Nanobody substitutions at the surface of a DUF4143 domain

The surface covered by the binder is made of an N-terminal helix, a stretch of strand and the C-terminal loop of the target, a DUF4143 domain-containing protein from Bacteroidota. The binder is a nanobody (VHH) of 118 residues. All structures and binding outcomes here are computed, and none comes from an assay.

Target sequence: MFRDELATALRAEGRTVNTEVYKWTPFGKRYMDLDVWHNGVNLGGIEAKVGGSRYLPLQKLKDAWLDANGYPVQLVKKPDGW

Starting nanobody: QVQLVESGGGLVQPGGSLRLSCVDSRSILSLYYKNWYRQAPGKERELVAALSPVGRTKYADSVKGRFTISRDNAKNTVYLQMRDLKPEDTAVYYCNLQSVIIGEEDPWGQGTQVTVSS

Here is the predicted structure of the unmutated complex.
């Protein structure tokens, strides 16, 4: 599973990676595939996109708020051919 | 802002060896798929070797058993070890990183020439 491969790679680089973490926003909770920490510092969240799934307007709003409040969110996808 | 620098190319006789290097000074996160491509004159660019964040590899059939892709995360460097080189391996070799991050550019190097001739 692509998410699990990313978690494995991040942990191999010395990151602490929590899975399936909720983050509060004023627009509702945001579910993160991966929550990344390093040396006790939260580095932000990763959301894995699968196939043709869309990035919905409400998710964009929540993620923008999270980024503005110190929790950057990165959207990732597996490259074609893997 | 070019962050990929290839090196290690040159002129070599058939049967010889070269090790290509590709240095990336950007992020140390393993969010990239690493590729080596080559392009001979008059031909299309072809994938030679690829390395996933978890260490899975792919090779073109023409180089299997002769070429090895690897990385050194401490040096932010990707390698292509080429052995038993043949005249057909003559090409410009390019390093490419494929980011998993949506919207991020996939940088290419300038290329390094490998020439195999007697």
């Amino acid at each position: 599973m692509f998410r699990d491969e990313l978690a494995t790679a991040l942990r191999a680089e010395g990151r602490t990676v929590n899975t399936e973490v909720y983050k509060w926003t004023p627009f509702g909770k945001r579910y993160m595939d991966l929550d990344v920490w390093h040396n006790g510092v939260n580095l932000g969240g990763i959301e894995a996109k699968v196939g043709g799934s869309r990035y919905l307007p409400l998710q964009k709003l929540k993620d923008a708020w999270l980024d503005a409040n110190g929790y950057p969110v990165q959207l990732v996808k597996k490259p074609d051919g893997w | 802002q070019v962050q990929l620098v290839e090196s290690g190319g040159g002129l070599v006789q058939p049967g010889g060896s070269l090790r290509l290097s590709c240095v990336d000074s950007r992020s140390i996160l393993s969010l990239y798929y690493k590729n080596w491509y080559r392009q001979a004159p008059g031909k299309e660019r072809e994938l030679v070797a690829a390395l996933s964040p978890v260490g899975r590899t792919k090779y073109a059939d023409s180089v299997k058993g002769r070429f090895t892709i690897s990385r050194d995360n401490a040096k932010n460097t990707v390698y292509l070890q080429m052995r038993d080189l043949k005249p057909e391996d003559t090409a410009v070799y390019y390093c490419n990183l494929q980011s998993v991050i949506i919207g991020e550019e996939d940088p290419w190097g300038q290329g390094t020439q490998v020439t195999v001739s007697s």

Numbering is sequential along each chain and follows no antibody scheme. At the start, binder S30 in CDR1 meets target A9 and E13 on the helix, while CDR2 residues V54 and R56 reach target E5. Binder Y33, A50, S52 and K58 gather around target W82 in the terminal loop. In CDR3, V100 and I102 form backbone hydrogen bonds with target K77 and L75. Each mutant is built on and compared with the baseline, the leading design at that point, and its substitutions are carried forward only if it becomes the new baseline.

The first mutant is L29->D/V54->K. L29 in CDR1 grazes target E13, and V54 rests on target E5 and T8. On this prediction, the pair would make binding about the same, so the baseline stays. D29 gains a backbone hydrogen bond to target E13 but brings a like charge close to it, and K54 keeps target E5 while losing T8. Gains and costs may cancel.

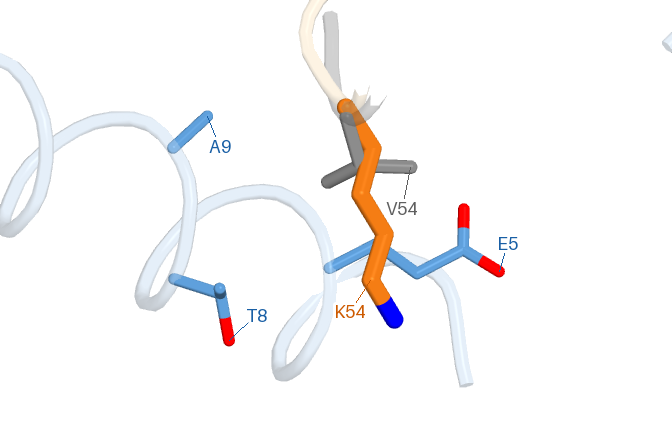
V54->K beside target E5, T8 and A9, with the old side chain gray, the new one orange and target residues blue. Dashes in these pictures mark polar contacts in a single prediction; a bond that most other predictions lack is treated as absent in the text.

S52->N/P53->L changes CDR2, where S52 lies against target W82 and P53 skims target A9. The predicted outcome is a gain of affinity, and this mutant becomes the baseline. N52 keeps target W82 and hydrogen bonds to target E5. L53 lies against target E5 and L6, and its backbone also bonds to E5, as does binder Y33, which now reaches target F2 too. Leucine has the backbone NH that proline lacks and asparagine offers an amide, so the pair probably helps by surrounding the carboxylate with donors.

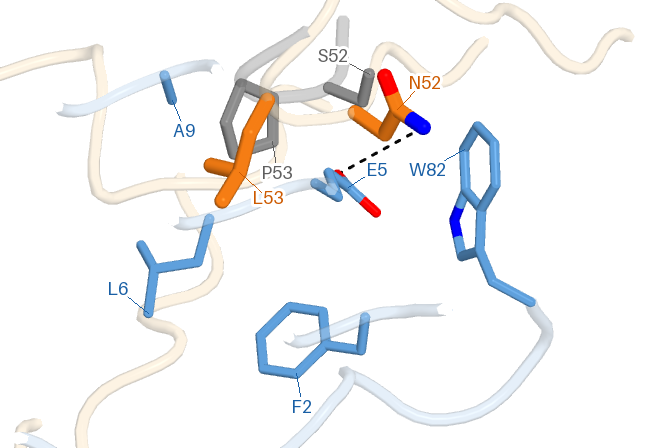
S52->N/P53->L with target F2, E5, L6, A9 and W82.

In Y33->F/L51->G, the tyrosine touches target F2, E5, P79 and W82 and hydrogen bonds to E5, while L51 only brushes W82. Carrying these, the binder is expected to attach far less firmly. No reliable pose emerges. Phenylalanine lacks the hydroxyl suited to target E5, and glycine may loosen the base of CDR2, but the effects cannot be separated.

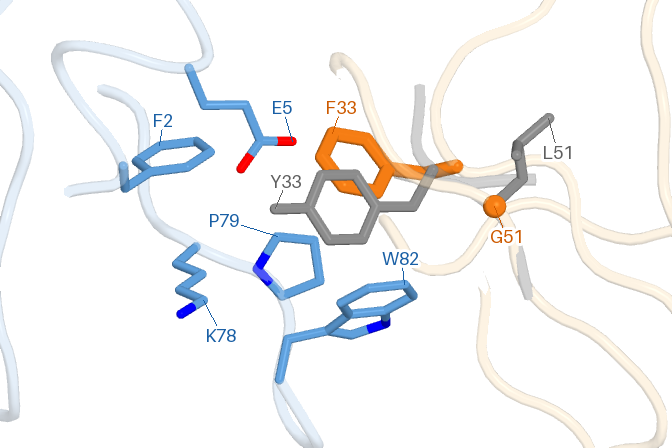
Y33->F/L51->G laid onto the baseline pose, with target F2, E5, K78, P79 and W82.

S30->E/N52->H/R56->D replaces the serine bonded to target E13, the asparagine bonded to target E5, and an arginine that now only grazes target W82. Predicted binding is much weaker. E30 forms a salt bridge with target R15 but sits near the like charge of E13, and D56 makes no lasting contact. H52 still touches target E5, yet the hydrogen bonds to it from binder positions 33, 52 and 53 all vanish, which plausibly accounts for much of the loss.

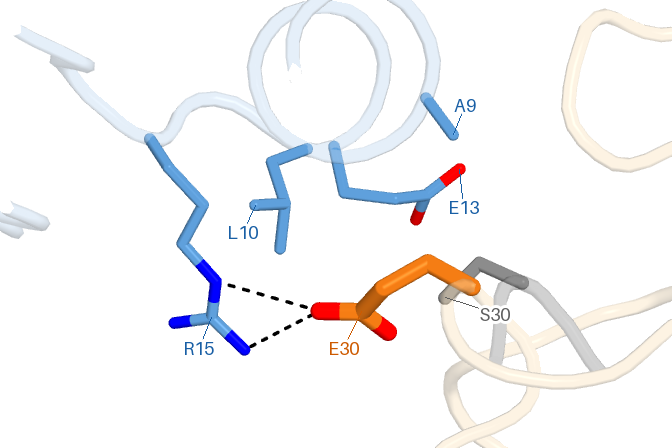
S30->E with target A9, L10, E13 and R15.

Next is T57->N/I102->R. T57 hardly meets target W82, whereas I102 nestles against target K49, L75, V76 and K77. On this prediction, binding would be far weaker. N57 remains peripheral. R102 keeps the backbone bond and contact with target L75 but loses the other neighbors. A branched hydrocarbon likely fits valine and the nonpolar stems of the lysines better than a charged group does.

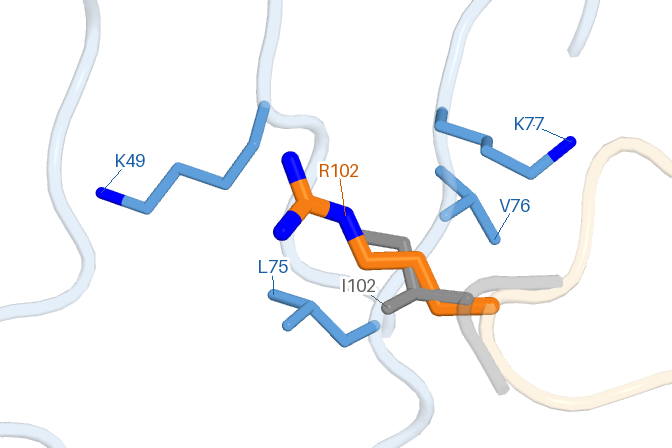
I102->R with target K49, L75, V76 and K77.

S99->Y/I101->L alters CDR3, where S99 brushes target P79 and I101 leans on target Q74. A large loss of affinity is predicted. Y99 finds no stable partner and L101 still touches target Q74, so the contacts do not explain the size of the drop.

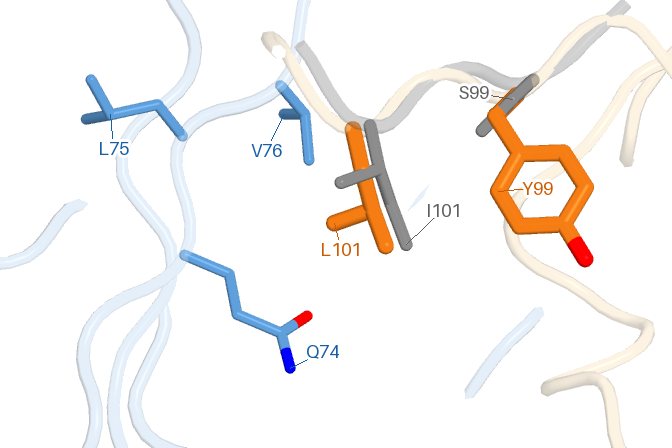
S99->Y/I101->L with target Q74, L75 and V76.

In L31->V/K58->G, L31 lightly touches target L6 and L10, and K58 lies along target W82 while hydrogen bonding to the backbone of target G81. The modelled binder attaches much less firmly. Neither new residue holds a contact, and binder V100 loses target P79. Lysine probably matters because its long stem can cover the indole while its amine reaches the backbone, and glycine can do neither.

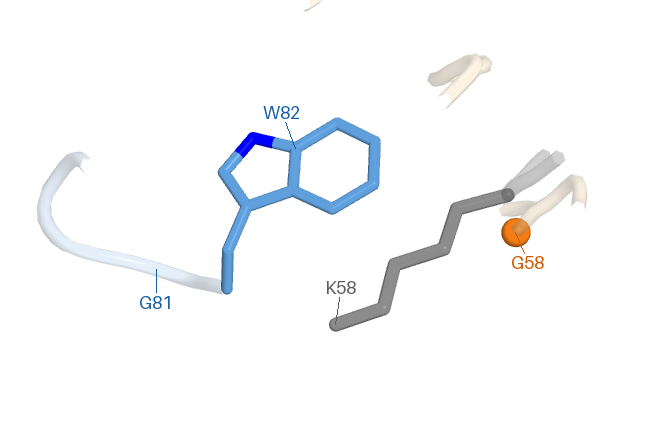
K58->G with target G81 and W82.

I28->S/S30->P changes CDR1, where I28 skims target E13 and S30 hydrogen bonds to it. Computed binding is stronger, and the baseline now carries both substitutions. S28 has no lasting contact, and P30 rests on target E13 without the hydrogen bond. The contacts do not explain the gain, though proline may steady the loop in a useful shape.

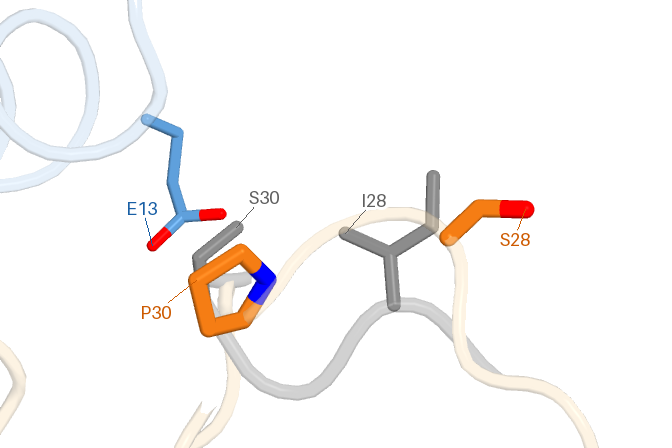
I28->S/S30->P with target E13.

Y33->L/V54->S replaces the tyrosine, which in this baseline spans target F2, E5, K78, P79 and W82, and the valine on target E5 and T8. The prediction is that binding would be far weaker. L33 keeps only target P79 and W82, and S54 falls out of contact. Leucine seems unable to bridge the terminal loop and the helix, and it offers target E5 no hydrogen bond.

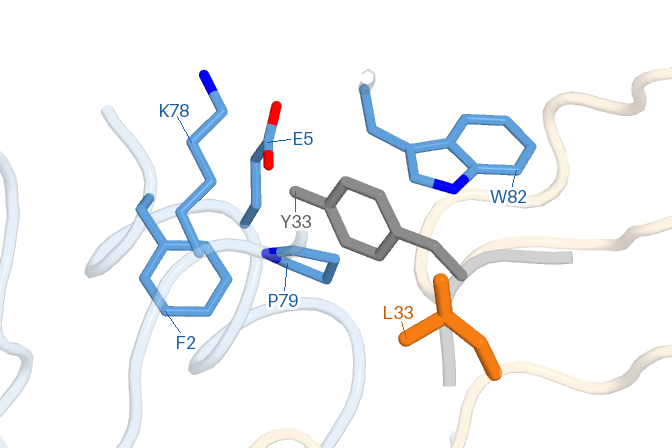
Y33->L with target F2, E5, K78, P79 and W82.

P30->H/A50->V/I102->D changes residues that sit on target E13, target W82 and the target stretch around V76, respectively. The predicted outcome is a loss of affinity. H30 and V50 keep their partners, but binder Y33 and N52 lose target W82 and K58 loses its bond to target G81, perhaps because valine displaces the indole. D102, like arginine before it, retains only target L75. Since both charges shed the same contacts, nonpolar shape looks more important here than charge.

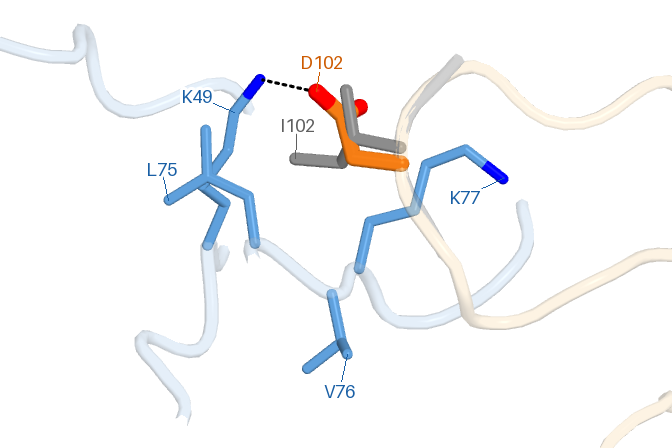
I102->D with target K49, L75, V76 and K77.

Y33->W/Q98->F puts new aromatic rings in place of the tyrosine bonded to target E5 and the glutamine on target P79. Carrying them, the binder is predicted to attach far less firmly. The complex has no dependable pose. Tryptophan cannot reproduce the tyrosine hydroxyl, and either ring could crowd the target's terminal loop.

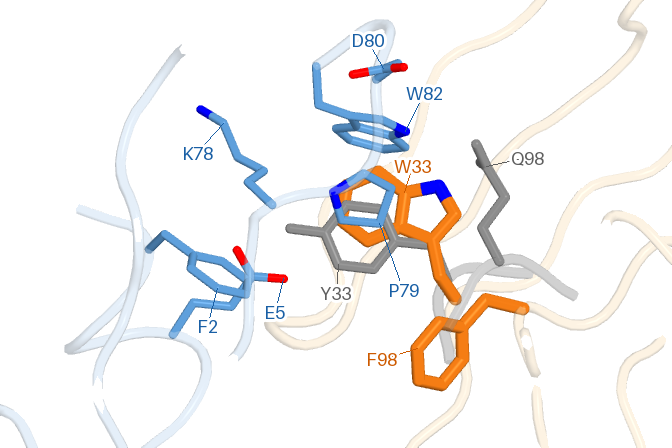
Y33->W/Q98->F laid onto the baseline pose, with target F2, E5, K78, P79, D80 and W82.

In L51->V/L53->H, L51 grazes target W82, and L53 covers target E5, L6 and A9 with its backbone bonded to E5. Modelled binding is much weaker. V51 remains marginal. H53 adds target F2 and a hydrogen bond to the backbone of L6, but loses the bond to E5, and binder Y33 loses both F2 and E5. Histidine appears to intrude on the tyrosine's place, and a regained salt bridge from binder R56 to target E5 does not compensate.

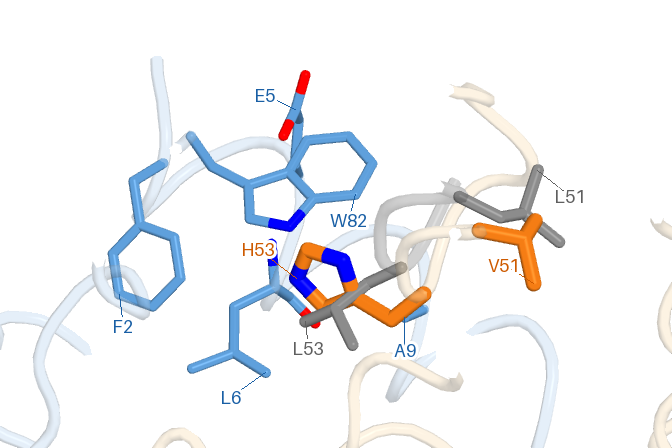
L51->V/L53->H with target F2, E5, L6, A9 and W82.

Y33->P/L53->I changes two residues that hydrogen bond to target E5 and cover the helix around it. On this prediction, binding would be far weaker. No trustworthy pose is found. Proline removes both ring and hydroxyl and may distort the backbone, so little can be concluded about isoleucine at 53.

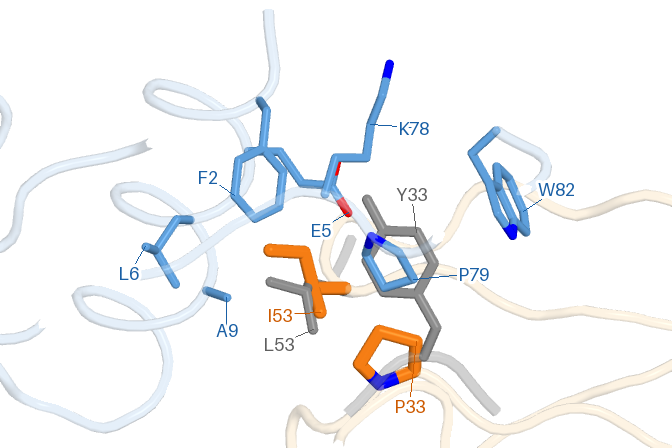
Y33->P/L53->I laid onto the baseline pose, with target F2, E5, L6, A9, K78, P79 and W82.

N52->G/V54->I replaces the asparagine between target E5 and W82 and the valine on target E5 and T8. Affinity is predicted to fall. I54 extends to target A9, but G52 only brushes target W82, and binder L53 loses its backbone bond to target E5. The missing amide likely costs more than the larger nonpolar side chain returns.

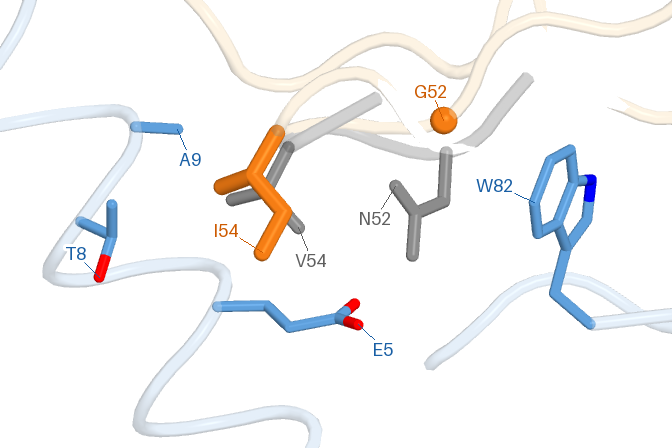
N52->G/V54->I with target E5, T8, A9 and W82.

In P30->R/R56->E/K58->E, P30 rests on target E13, R56 skims target W82, and K58 holds target G81 and W82. The binder is expected to attach much less firmly. R30 touches target E13 without a salt bridge, and neither glutamate keeps a contact. As with glycine at 58, losing the lysine's grip on the terminal loop is a likely cause, and nearby acidic target residues may add repulsion.

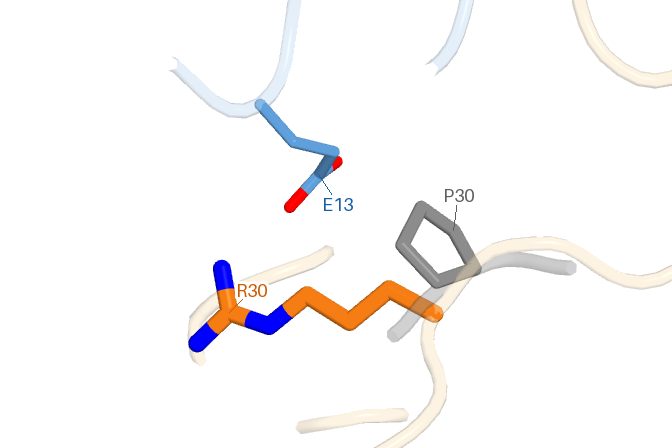
P30->R with target E13.

L51->G/N52->Y changes the leucine that grazes target W82 and the asparagine bonded to target E5. Predicted binding is far weaker. G51 stays marginal, while Y52 touches target E5 and W82 without the hydrogen bond, and binder K58 loses its bond to target G81. As with histidine, a ring at 52 seems to place no donor where the amide did, although the glycine may contribute.

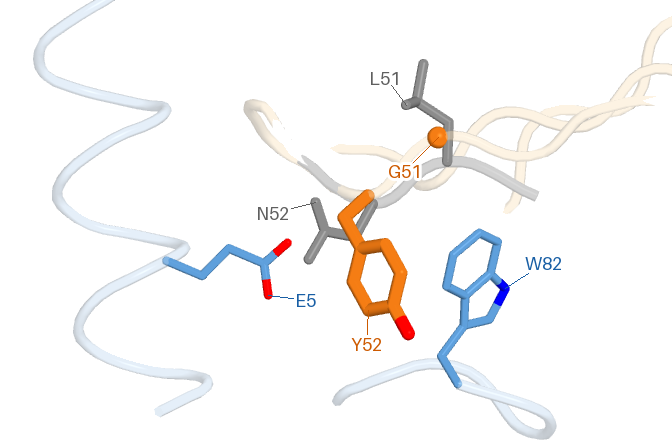
L51->G/N52->Y with target E5 and W82.

L53->T/I101->G replaces the leucine on target E5, L6 and A9 and an isoleucine now only loosely touching target Q74, L75 and V76. The prediction is for much weaker binding. The mutant settles into no reliable pose. Threonine offers the helix less nonpolar surface, and glycine may slacken CDR3 between the residues that pair with the target backbone.

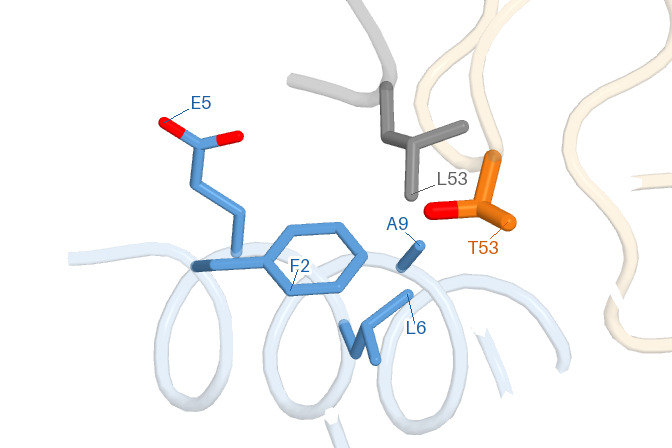
L53->T with target F2, E5, L6 and A9.

In Y33->F/L51->V/S99->K, Y33 links target E5 to the terminal loop, while L51 and S99 only brush target W82 and P79. The predicted outcome is a large loss of affinity. The pose is again uncertain. The missing hydroxyl is a recurring suspect, though both phenylalanine mutants also change position 51.

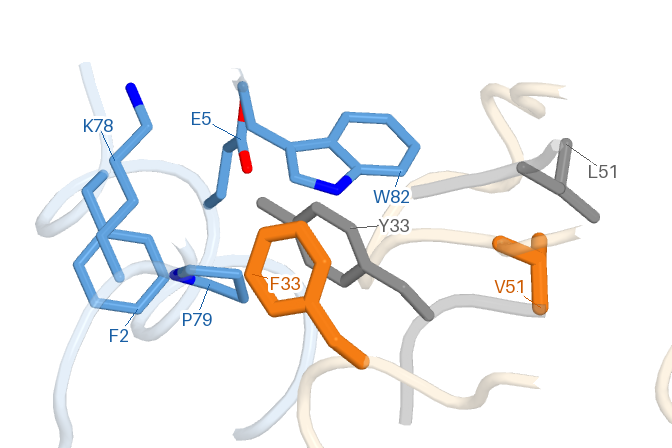
Y33->F/L51->V laid onto the baseline pose, with target F2, E5, K78, P79 and W82.

In Y32->R/Q98->E/D106->S, only Q98 has a lasting target contact, with P79. Carrying these substitutions, the binder is predicted to attach more firmly, and this becomes the baseline. E98 stays on target P79, and R32 and S106 remain off the interface. The contacts leave the gain unexplained, though the rearranged charges might favor the bound shape of the loops.

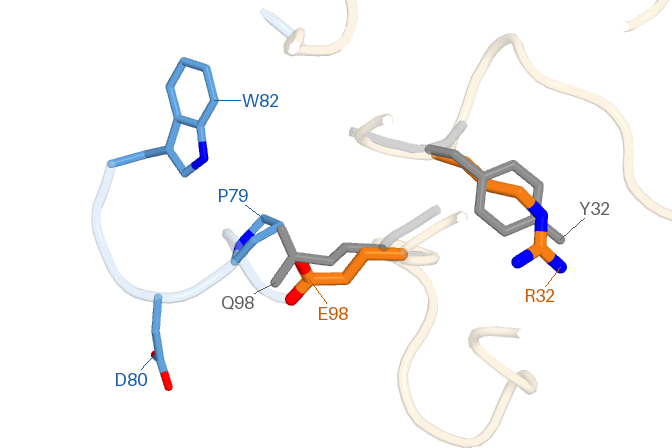
Y32->R/Q98->E with target P79, D80 and W82.

This last baseline is the best design overall, with a confidently modelled interface and far stronger predicted binding than the start. It carries I28->S/S30->P/Y32->R/S52->N/P53->L/Q98->E/D106->S.

Final nanobody: QVQLVESGGGLVQPGGSLRLSCVDSRSSLPLRYKNWYRQAPGKERELVAALNLVGRTKYADSVKGRFTISRDNAKNTVYLQMRDLKPEDTAVYYCNLESVIIGEESPWGQGTQVTVSS

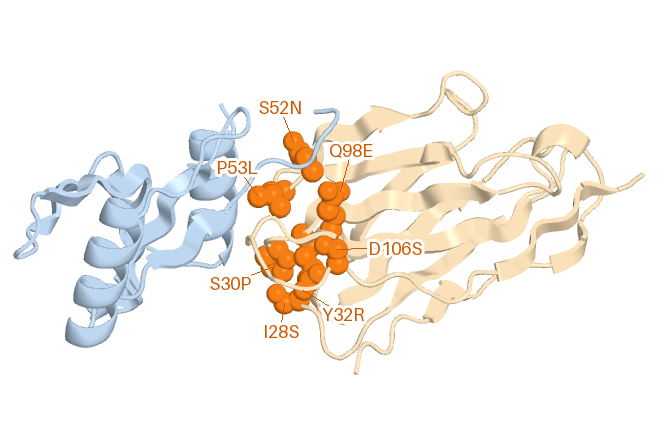
The whole final complex, with the target pale blue, the binder pale orange and side chains that differ from the start as orange spheres.

Every mutant combines substitutions, so preferences at single positions are inferences. The predictions favor a binder that surrounds target E5 with hydrogen bond donors: tyrosine at 33, asparagine at 52 and the backbone of leucine at 53, whose side chain covers target L6 and A9. Around target W82, they favor a small residue at binder 50 and a lysine at 58 that also reaches target G81. Along target L75 to K77, they favor backbone pairing supported by branched nonpolar side chains, I102 and the never-varied V100. Proline at binder 30 suits the edge by target E13, and position 54 has some latitude. The predictions argue against replacing binder Y33, putting rings or glycine at 52, removing the lysine at 58, charging 102, or adding contacts at the expense of the hydrogen bonds to target E5.